A lone phenylalanine sits among prolines and arginines at the site examined here, on a putative 3-methyladenine DNA glycosylase from a Thermoplasmata archaeon. The binder is a 71-residue helical minibinder. All structures and binding effects come from computation rather than measurement.

Target sequence: MGRAFFDRPTRRVARELLGTTCWVRGEAGVRSVRIVETEAYVRADPANHAYRGPTRRNRSMFERPGTLYVYRIHQVVCANVVTRPGEAVLLRSGAPLGGLEGSGSGPGRLCRLLGLTLHDDGVDTARGSRIGFASGPDRVGRIRVGPRVGISRATERRLRYLVDGDRAVSRPRRPRAPT

Starting binder: MVLERYLKQFEYVREKLEKFSSDKQAEFYRKLLKKYPDVDLNDPGPPPGWDEKVEAELEILKESLKEFLAQ

The predicted pose of the binder on its target:
């Protein structure tokens, strides 16, 4: 997937990333997953880390379309891909491919399965040198839309996209944490 | 109150940048953060001088946009 794929409305990209292959080249070879669950973080969205503008911690979110924004919250590493500066798609779940073993059901598990860490923050996936996205199977199946997981603001917005019935989709059990 | 003025200015910046390509928008933010690497308004905490920090960052946004549009 080149830059033009990501340089589109964030909700569209979040849907169309479903069924694509995310791959990561490591020392021991390539790890890959089929993306099955995403979340959109759009302009004027209080749950978006970029809502109040750029900071040291979120500066990658203001880079070119296709740039990876990786952060850690509560010991969980989360990877996002920039669509337009200040907007991004969170990668929530992926099904392992090519004999890769382990679970990608949830953003932290997905990052561990792919070997993504904070070191990957700012990588340009549109260049596709070490980390990238490629076309997946021809059919994705039914897509469901629902509320996002693990946020405390704008909790009613339906900006989570998933492949209905796919076993790799996360199963959120937790309500919004007390603050 | 100063935070509200900052957020209004940031929204104004976003509106003005929307007319440009995403690459141009990213260039704006990259240059801003290069010139002002300590911009960190979203960092929580009420240290002494927080209002002065927000005022300075509001002015950074204004000047950065002015310079960008003059090109």
């Amino acid at each position: 997937m080149g830059r033009a794929f990501f340089d589109r409305p964030t909700r569209r990209v979040a849907r169309e990333l479903l069924g694509t292959t995310c791959w990561v080249r490591g020392e021991a070879g390539v790890r890959s997953v089929r993306i099955v669950e995403t979340e959109a973080y759009v302009r004027a969205d209080p749950a978006n880390h970029a809502y109040r503008g750029p900071t040291r911690r979120n500066r990658s979110m203001f880079e070119r379309p296709g740039t990876l924004y990786v952060y850690r919250i509560h010991q969980v590493v989360c990877a996002n891909v920039v669509t337009r500066p200040g907007e991004a798609v969170l990668l929530r779940s992926g099904a392992p491919l090519g004999g890769l073993e382990g679970s990608g059901s949830g953003p932290g598990r997905l990052c561990r399965l792919l070997g993504l860490t904070l070191h990957d923050d700012g990588v340009d996936t549109a260049r596709g040198s070490r980390i990238g996205f490629a076309s997946g199977p021809d059919r994705v199946g039914r897509i469901r839309v629902g509320p996002r997981v693990g946020i405390s603001r704008a909790t009613e917005r339906r900006l989570r996209y998933l492949v209905d019935g796919d076993r790799a989709v996360s199963r959120p059990r937790r309500p919004r944490a007390p603050t | 109150m100063v935070l509200e003025r900052y957020l209004k200015q940031f929204e104004y910046v976003r509106e003005k940048l929307e007319k440009f390509s995403s690459d141009k928008q990213a260039e704006f933010y990259r240059k801003l953060l290069k010139k002002y690497p300590d911009v960190d308004l979203n960092d929580p905490g009420p240290p002494p001088g927080w209002d002065e920090k927000v005022e300075a960052e509001l002015e950074i946004l204004k000047e950065s946009l002015k310079e960008f549009l003059a090109q």

Each mutant is built on the incumbent, the best design so far. Substitutions always refer to the binder.

## Mutant 1

Against the starting design, the E11->Q, S22->H, R30->Y, D40->S mutant loses on predicted affinity. Originally, E11 in helix 1 forms a salt bridge with target R43, and S22 in helix 2 hydrogen-bonds to target D7. Neutralizing E11 may contribute, but the mutant cannot be placed reliably, so its contacts are unknown.

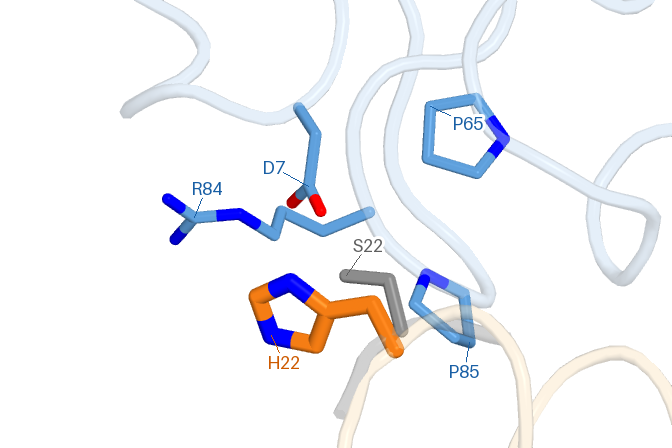
S22->H, with the old side chain gray, the new one orange, and target D7, P65, R84 and P85 blue. Throughout, dashed lines are the polar contacts of just the one model drawn; the description keeps to bonds found in a majority of the models.

## Mutant 2

Carrying Y29->D, L33->E and N42->H, the binder is expected to attach less firmly. In helix 2, Y29 and L33 together cover target P54, R59, F62 and P85. No dependable pose emerges, but carboxylates probably suit this largely nonpolar patch poorly.

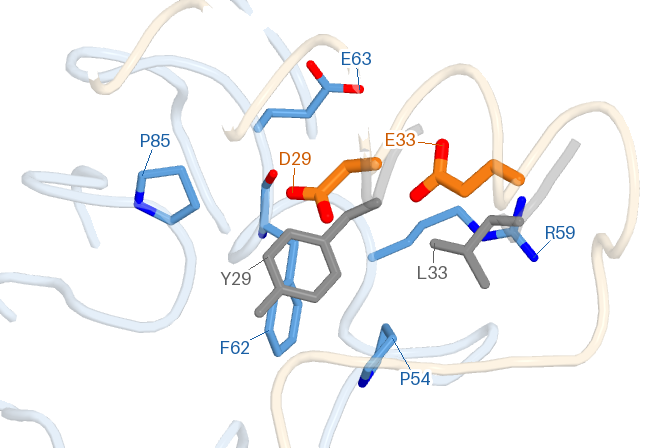
L33->E and Y29->D laid onto the earlier pose, with target P54, R59, F62 and P85.

## Mutant 3

With E11->W and A26->H, predicted binding deteriorates. Tryptophan cannot keep the salt bridge to target R43, and histidine may crowd the spot where A26 meets target E63 and R64. The new arrangement is too uncertain to confirm either explanation.

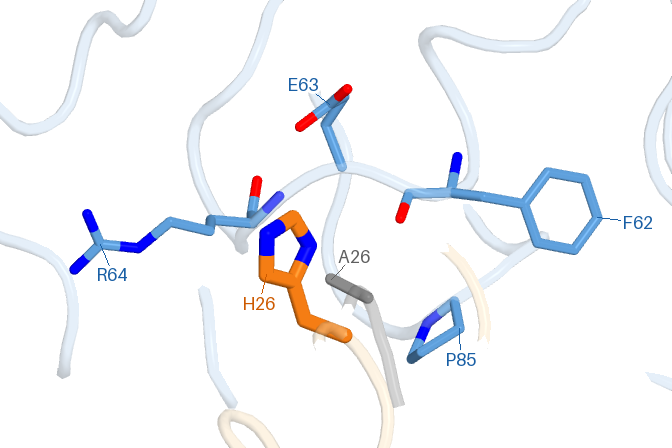
A26->H beside target F62, E63 and R64.

## Mutant 4

Modeled together, F10->L and L41->P appear to enhance binding, and both are kept. In helix 1, F10 lies against target R52, G53, P54 and F62, whereas leucine retains only P54. Loop position 41 gives up its marginal contacts, and binder Y6, E18 and S22 lose polar interactions. The contacts do not explain the gain.

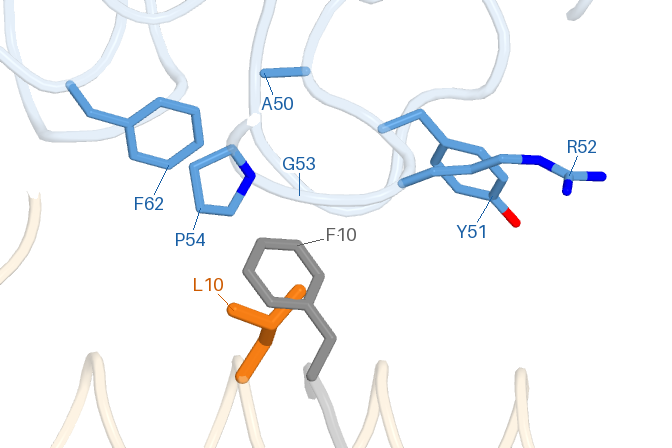
F10->L beside target R52, G53, P54 and F62.

## Mutant 5

Against the incumbent, the A26->D, Y29->R, L33->K mutant loses heavily on predicted affinity. Three helix 2 residues that rest on the target, around E63, F62 and P54 respectively, all become charged, and no reliable pose remains. The cost of burying charge is a plausible cause.

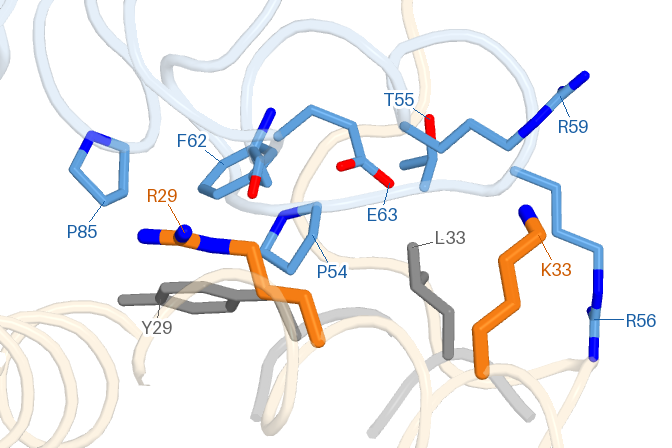
L33->K and Y29->R laid onto the earlier pose, with target P54, R59, F62 and P85.

## Mutant 6

Carrying S22->K and K34->L, the binder is predicted to hold less firmly. K22 keeps serine's contact with target P65 and adds a salt bridge to D7, but nearby target R84 may repel it. Position 34 only grazes target R56 in either form.

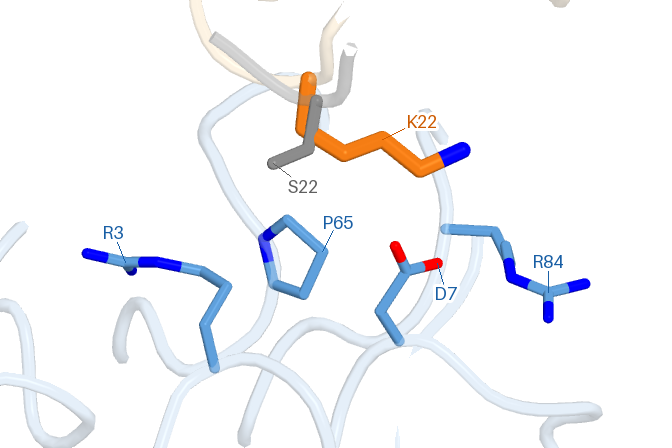
S22->K beside target D7, P65 and R84.

## Mutant 7

For Y6->D with A26->E, computed binding deteriorates sharply. Y6 only brushes target R52 and P54, while A26 sits against target E63. A glutamate there could bring both crowding and repulsion, although the mutant's placement is unresolved.

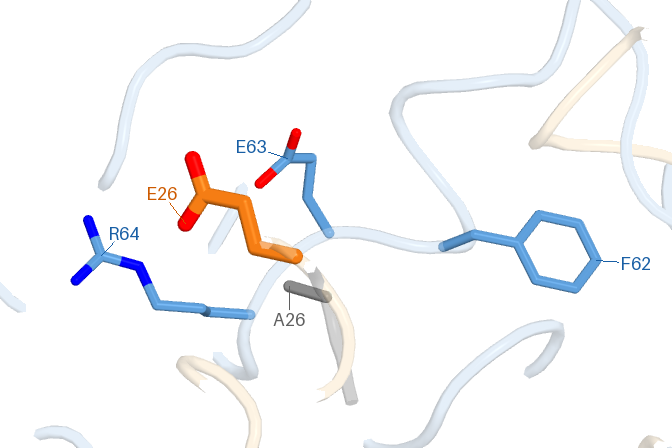
A26->E laid onto the earlier pose, with target F62, E63 and R64.

## Mutant 8

Modeled here are A26->S and D38->L, which appear to impair binding severely. Serine adds hydrogen bonds to the target backbone at F62, E63 and R64, but leucine removes the binder loop's salt bridge to target R56. The pose shifts, and binder E11 parts from target R43. The new hydrogen bonds apparently cannot offset these losses.

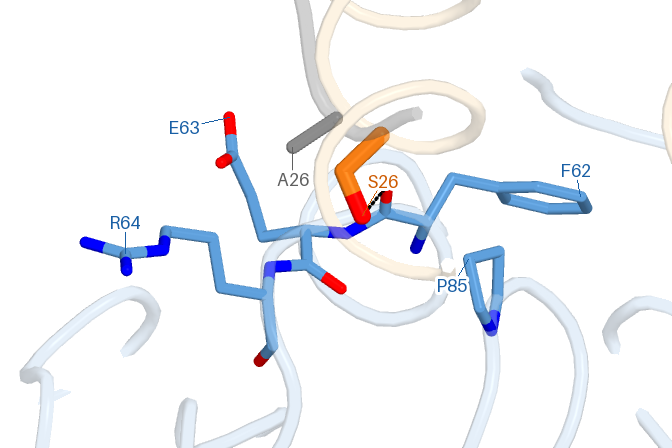
A26->S beside target F62, E63 and R64.

## Mutant 9

The L33->V, K34->E, Y36->M mutant wins on predicted affinity and becomes the incumbent. Like leucine, V33 contacts target P54, T55 and R59, and it also nestles against R56. Position 36 loses a backbone hydrogen bond to target R56. E34 gains a salt bridge with target R59, a charge reversal that plausibly suits this basic surface, though its effect is not isolated.

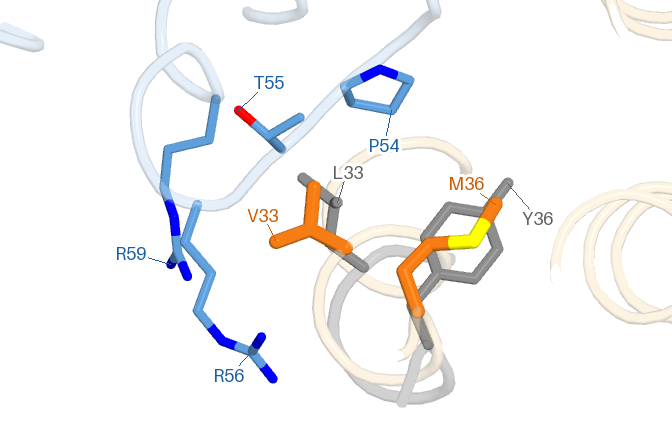
L33->V and Y36->M beside target P54, T55, R56 and R59.

## Mutant 10

Carrying P44->S and E57->R, the binder is expected to attach more firmly, and both substitutions go forward. In helix 3, E57 has no stable target contact, whereas the longer arginine donates a hydrogen bond to the backbone of target P54. This may explain the gain, since loop position 44 merely loses a faint contact with target R52.

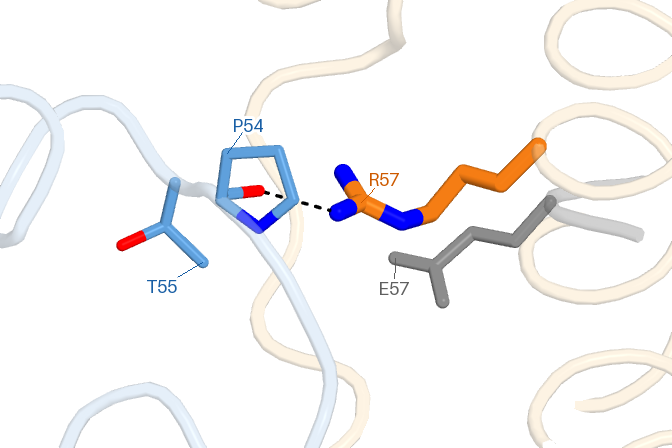
E57->R beside target P54 and T55.

## Mutant 11

With Y29->E and R57->K, predicted binding deteriorates greatly. Glutamate removes the ring that covers target F62 and P85, and lysine may not reproduce arginine's hydrogen bond to target P54. Without a trustworthy pose, both remain inferences.

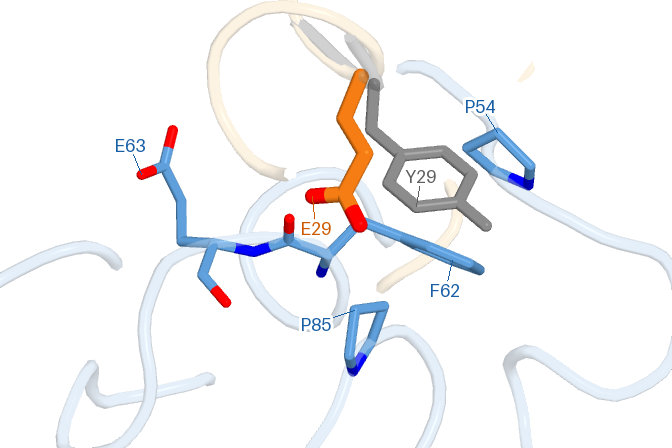
Y29->E laid onto the earlier pose, with target P54, F62, E63 and P85.

## Mutant 12

As modeled, R14->Q and S22->L appear to impair binding. Q14 replaces a like-charge approach to target R43 with a hydrogen bond, and L22 extends packing from target P65 to R3 and D7. However, two salt bridges disappear, binder R14 to target E87 and binder E11 to target R43, which may outweigh these additions.

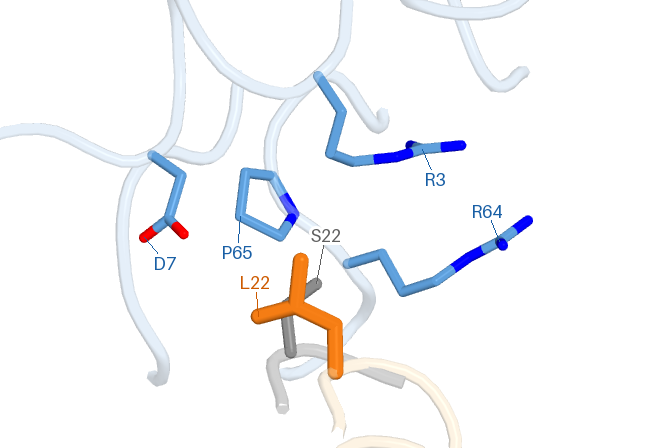
S22->L beside target R3, D7 and P65.

## Mutant 13

Against the incumbent, the S22->Y, D23->E, V39->I, W50->Y mutant wins on predicted affinity, and all four substitutions are retained. Y22 hydrogen-bonds to target D7 and spreads over R64, P65 and P85, where serine met only P65. E23 keeps the salt bridge to target R64 and adds packing.

Target R52 gains a nonpolar contact from loop residue I39 and a hydrogen bond from Y50 in helix 3. The benefit could come from either region or both.

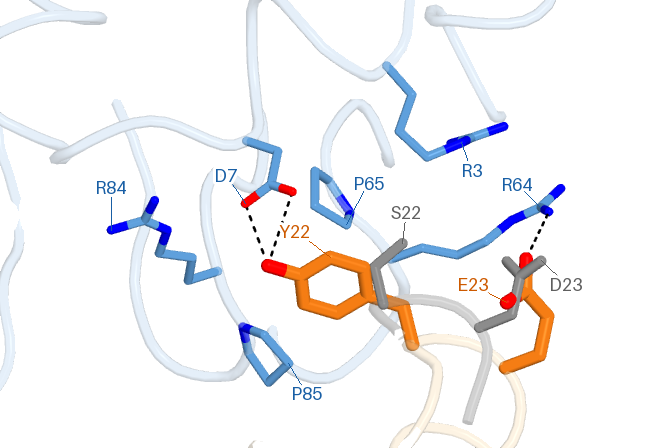
S22->Y and D23->E beside target D7, R64, P65 and P85.

## Mutant 14

Carrying Y22->G, I39->Y and R57->Q, the binder is predicted to attach far less firmly. Glycine bonds to target D7 through its backbone but loses all the ring's packing. Position 39 leaves target R52, and position 57 no longer bonds to the target backbone at R52 and P54. These losses probably add up.

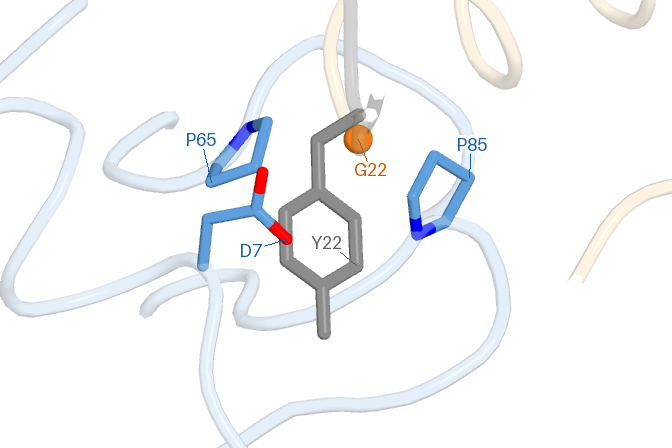
Y22->G with target D7, P65 and P85, the old binder laid onto the new pose.

## Mutant 15

For R14->N with Y29->F, computed binding deteriorates. Phenylalanine preserves contact with target P54 and F62 and adds P85, while N14 still touches target R43. Binder E11 loses its salt bridge to that arginine, a possible cause, although the missing tyrosine hydroxyl could also matter.

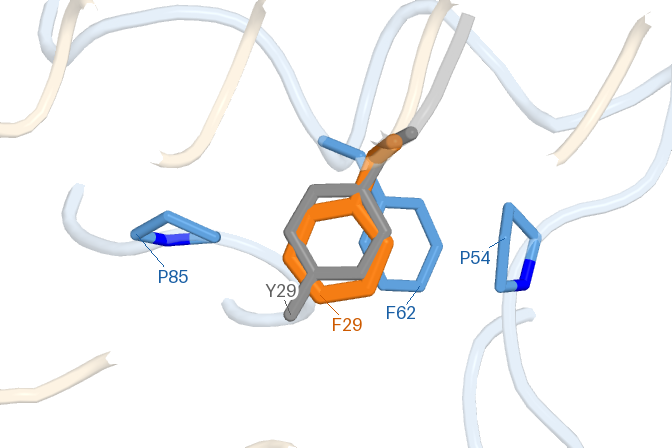
Y29->F beside target P54, F62 and P85.

## Mutant 16

Modeled together, V33->E and I39->D appear to impair binding greatly. E33 stays on target P54, T55 and R56 but leaves R59, which also loses its salt bridge with binder E34. D39 gives up isoleucine's contact with target R52. Despite the neighboring arginines, these positions seem to call for nonpolar packing.

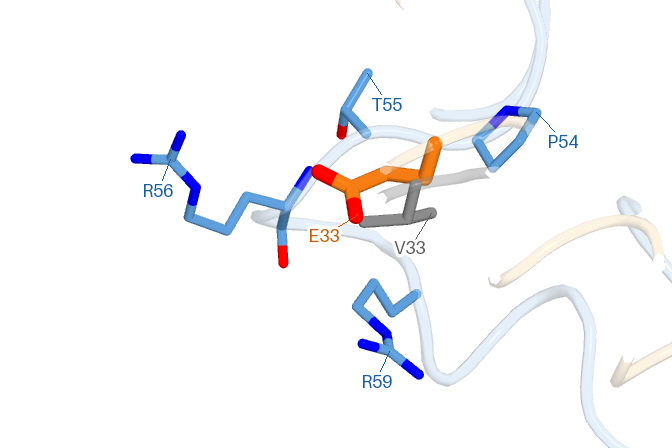
V33->E beside target P54, T55, R56 and R59.

## Mutant 17

The R14->W, V33->W, M36->W mutant loses to the incumbent on predicted affinity. W14 reaches target F62, W33 keeps valine's packing partners, and W36 covers target G53 and P54. Yet the backbone hydrogen bonds from positions 33 and 36 to target R56 vanish, as does the bridge from binder E11 to target R43. The added bulk may disturb the fit.

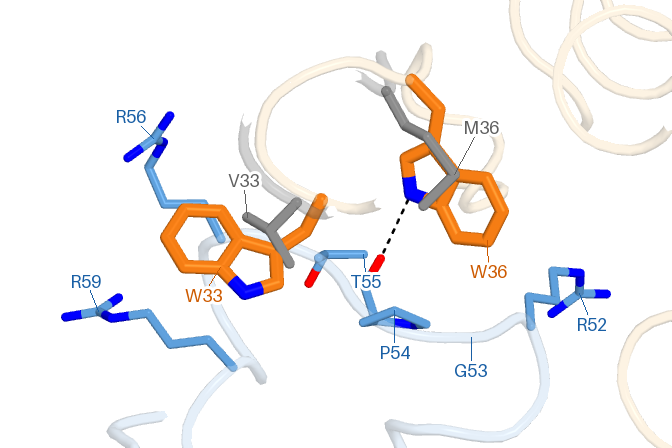
V33->W and M36->W beside target G53, P54, R56 and R59.

## Mutant 18

Carrying Y6->F, Y22->E, A26->D and D38->G, the binder is expected to attach far less firmly. The original residues engage target R52, D7, E63 and R56, respectively. The mutant adopts a different pose, with E22 pairing with target R167 and R173, and D26 with target R171. These bridges probably reflect displacement from the original site.

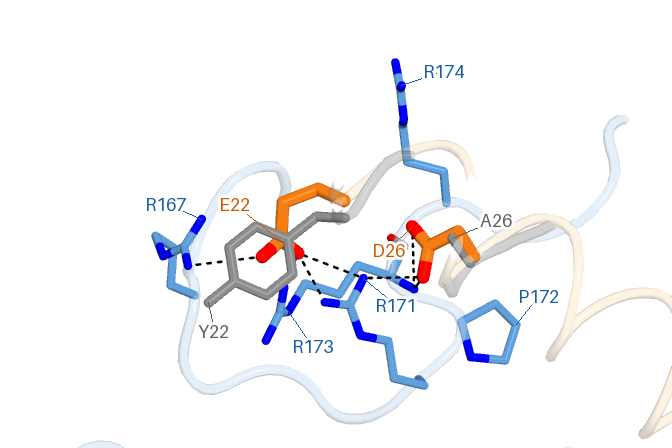
Y22->E and A26->D with target R167, R171 and R173, the old binder laid onto the new pose.

## What the predictions favor

Mutant 13 is the best design overall and is predicted to bind far better than the start. It carries F10->L, S22->Y, D23->E, L33->V, K34->E, Y36->M, V39->I, L41->P, P44->S, W50->Y and E57->R.

Final binder: MVLERYLKQLEYVREKLEKFSYEKQAEFYRKLVEKMPDIDPNDSGPPPGYDEKVEARLEILKESLKEFLAQ

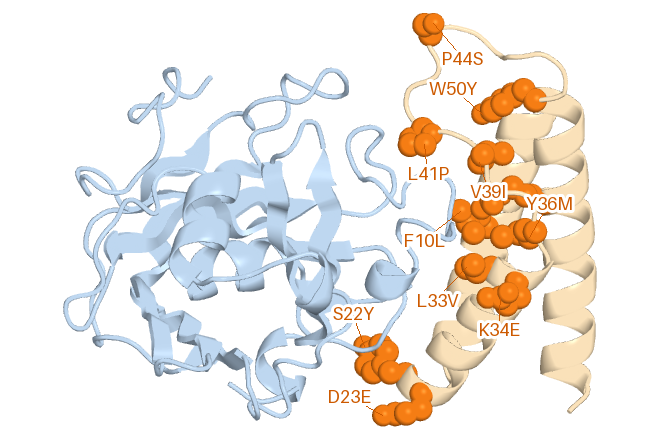
The final complex, with the target pale blue, the binder pale orange, and side chains that differ from the start as orange spheres.

Every mutant combines substitutions, so preferences at single positions are inferred. Along binder helix 2, the predictions favor tyrosine at 22 over target D7 and P65, alanine at 26 against target E63, tyrosine at 29 on target P54 and F62, and a compact aliphatic residue at 33. Around this core, they favor acidic residues at 11, 23, 34 and 38, paired with target R43, R64, R59 and R56, respectively. Binder L10 and I39 supply nonpolar contact with target R52, while Y6, Y50 and R57 hydrogen-bond to its side chain or backbone.

The predictions disfavor enlarging position 26, placing charge at 22, 29, 33 or 39, and adding contacts at the expense of the salt bridge between binder E11 and target R43.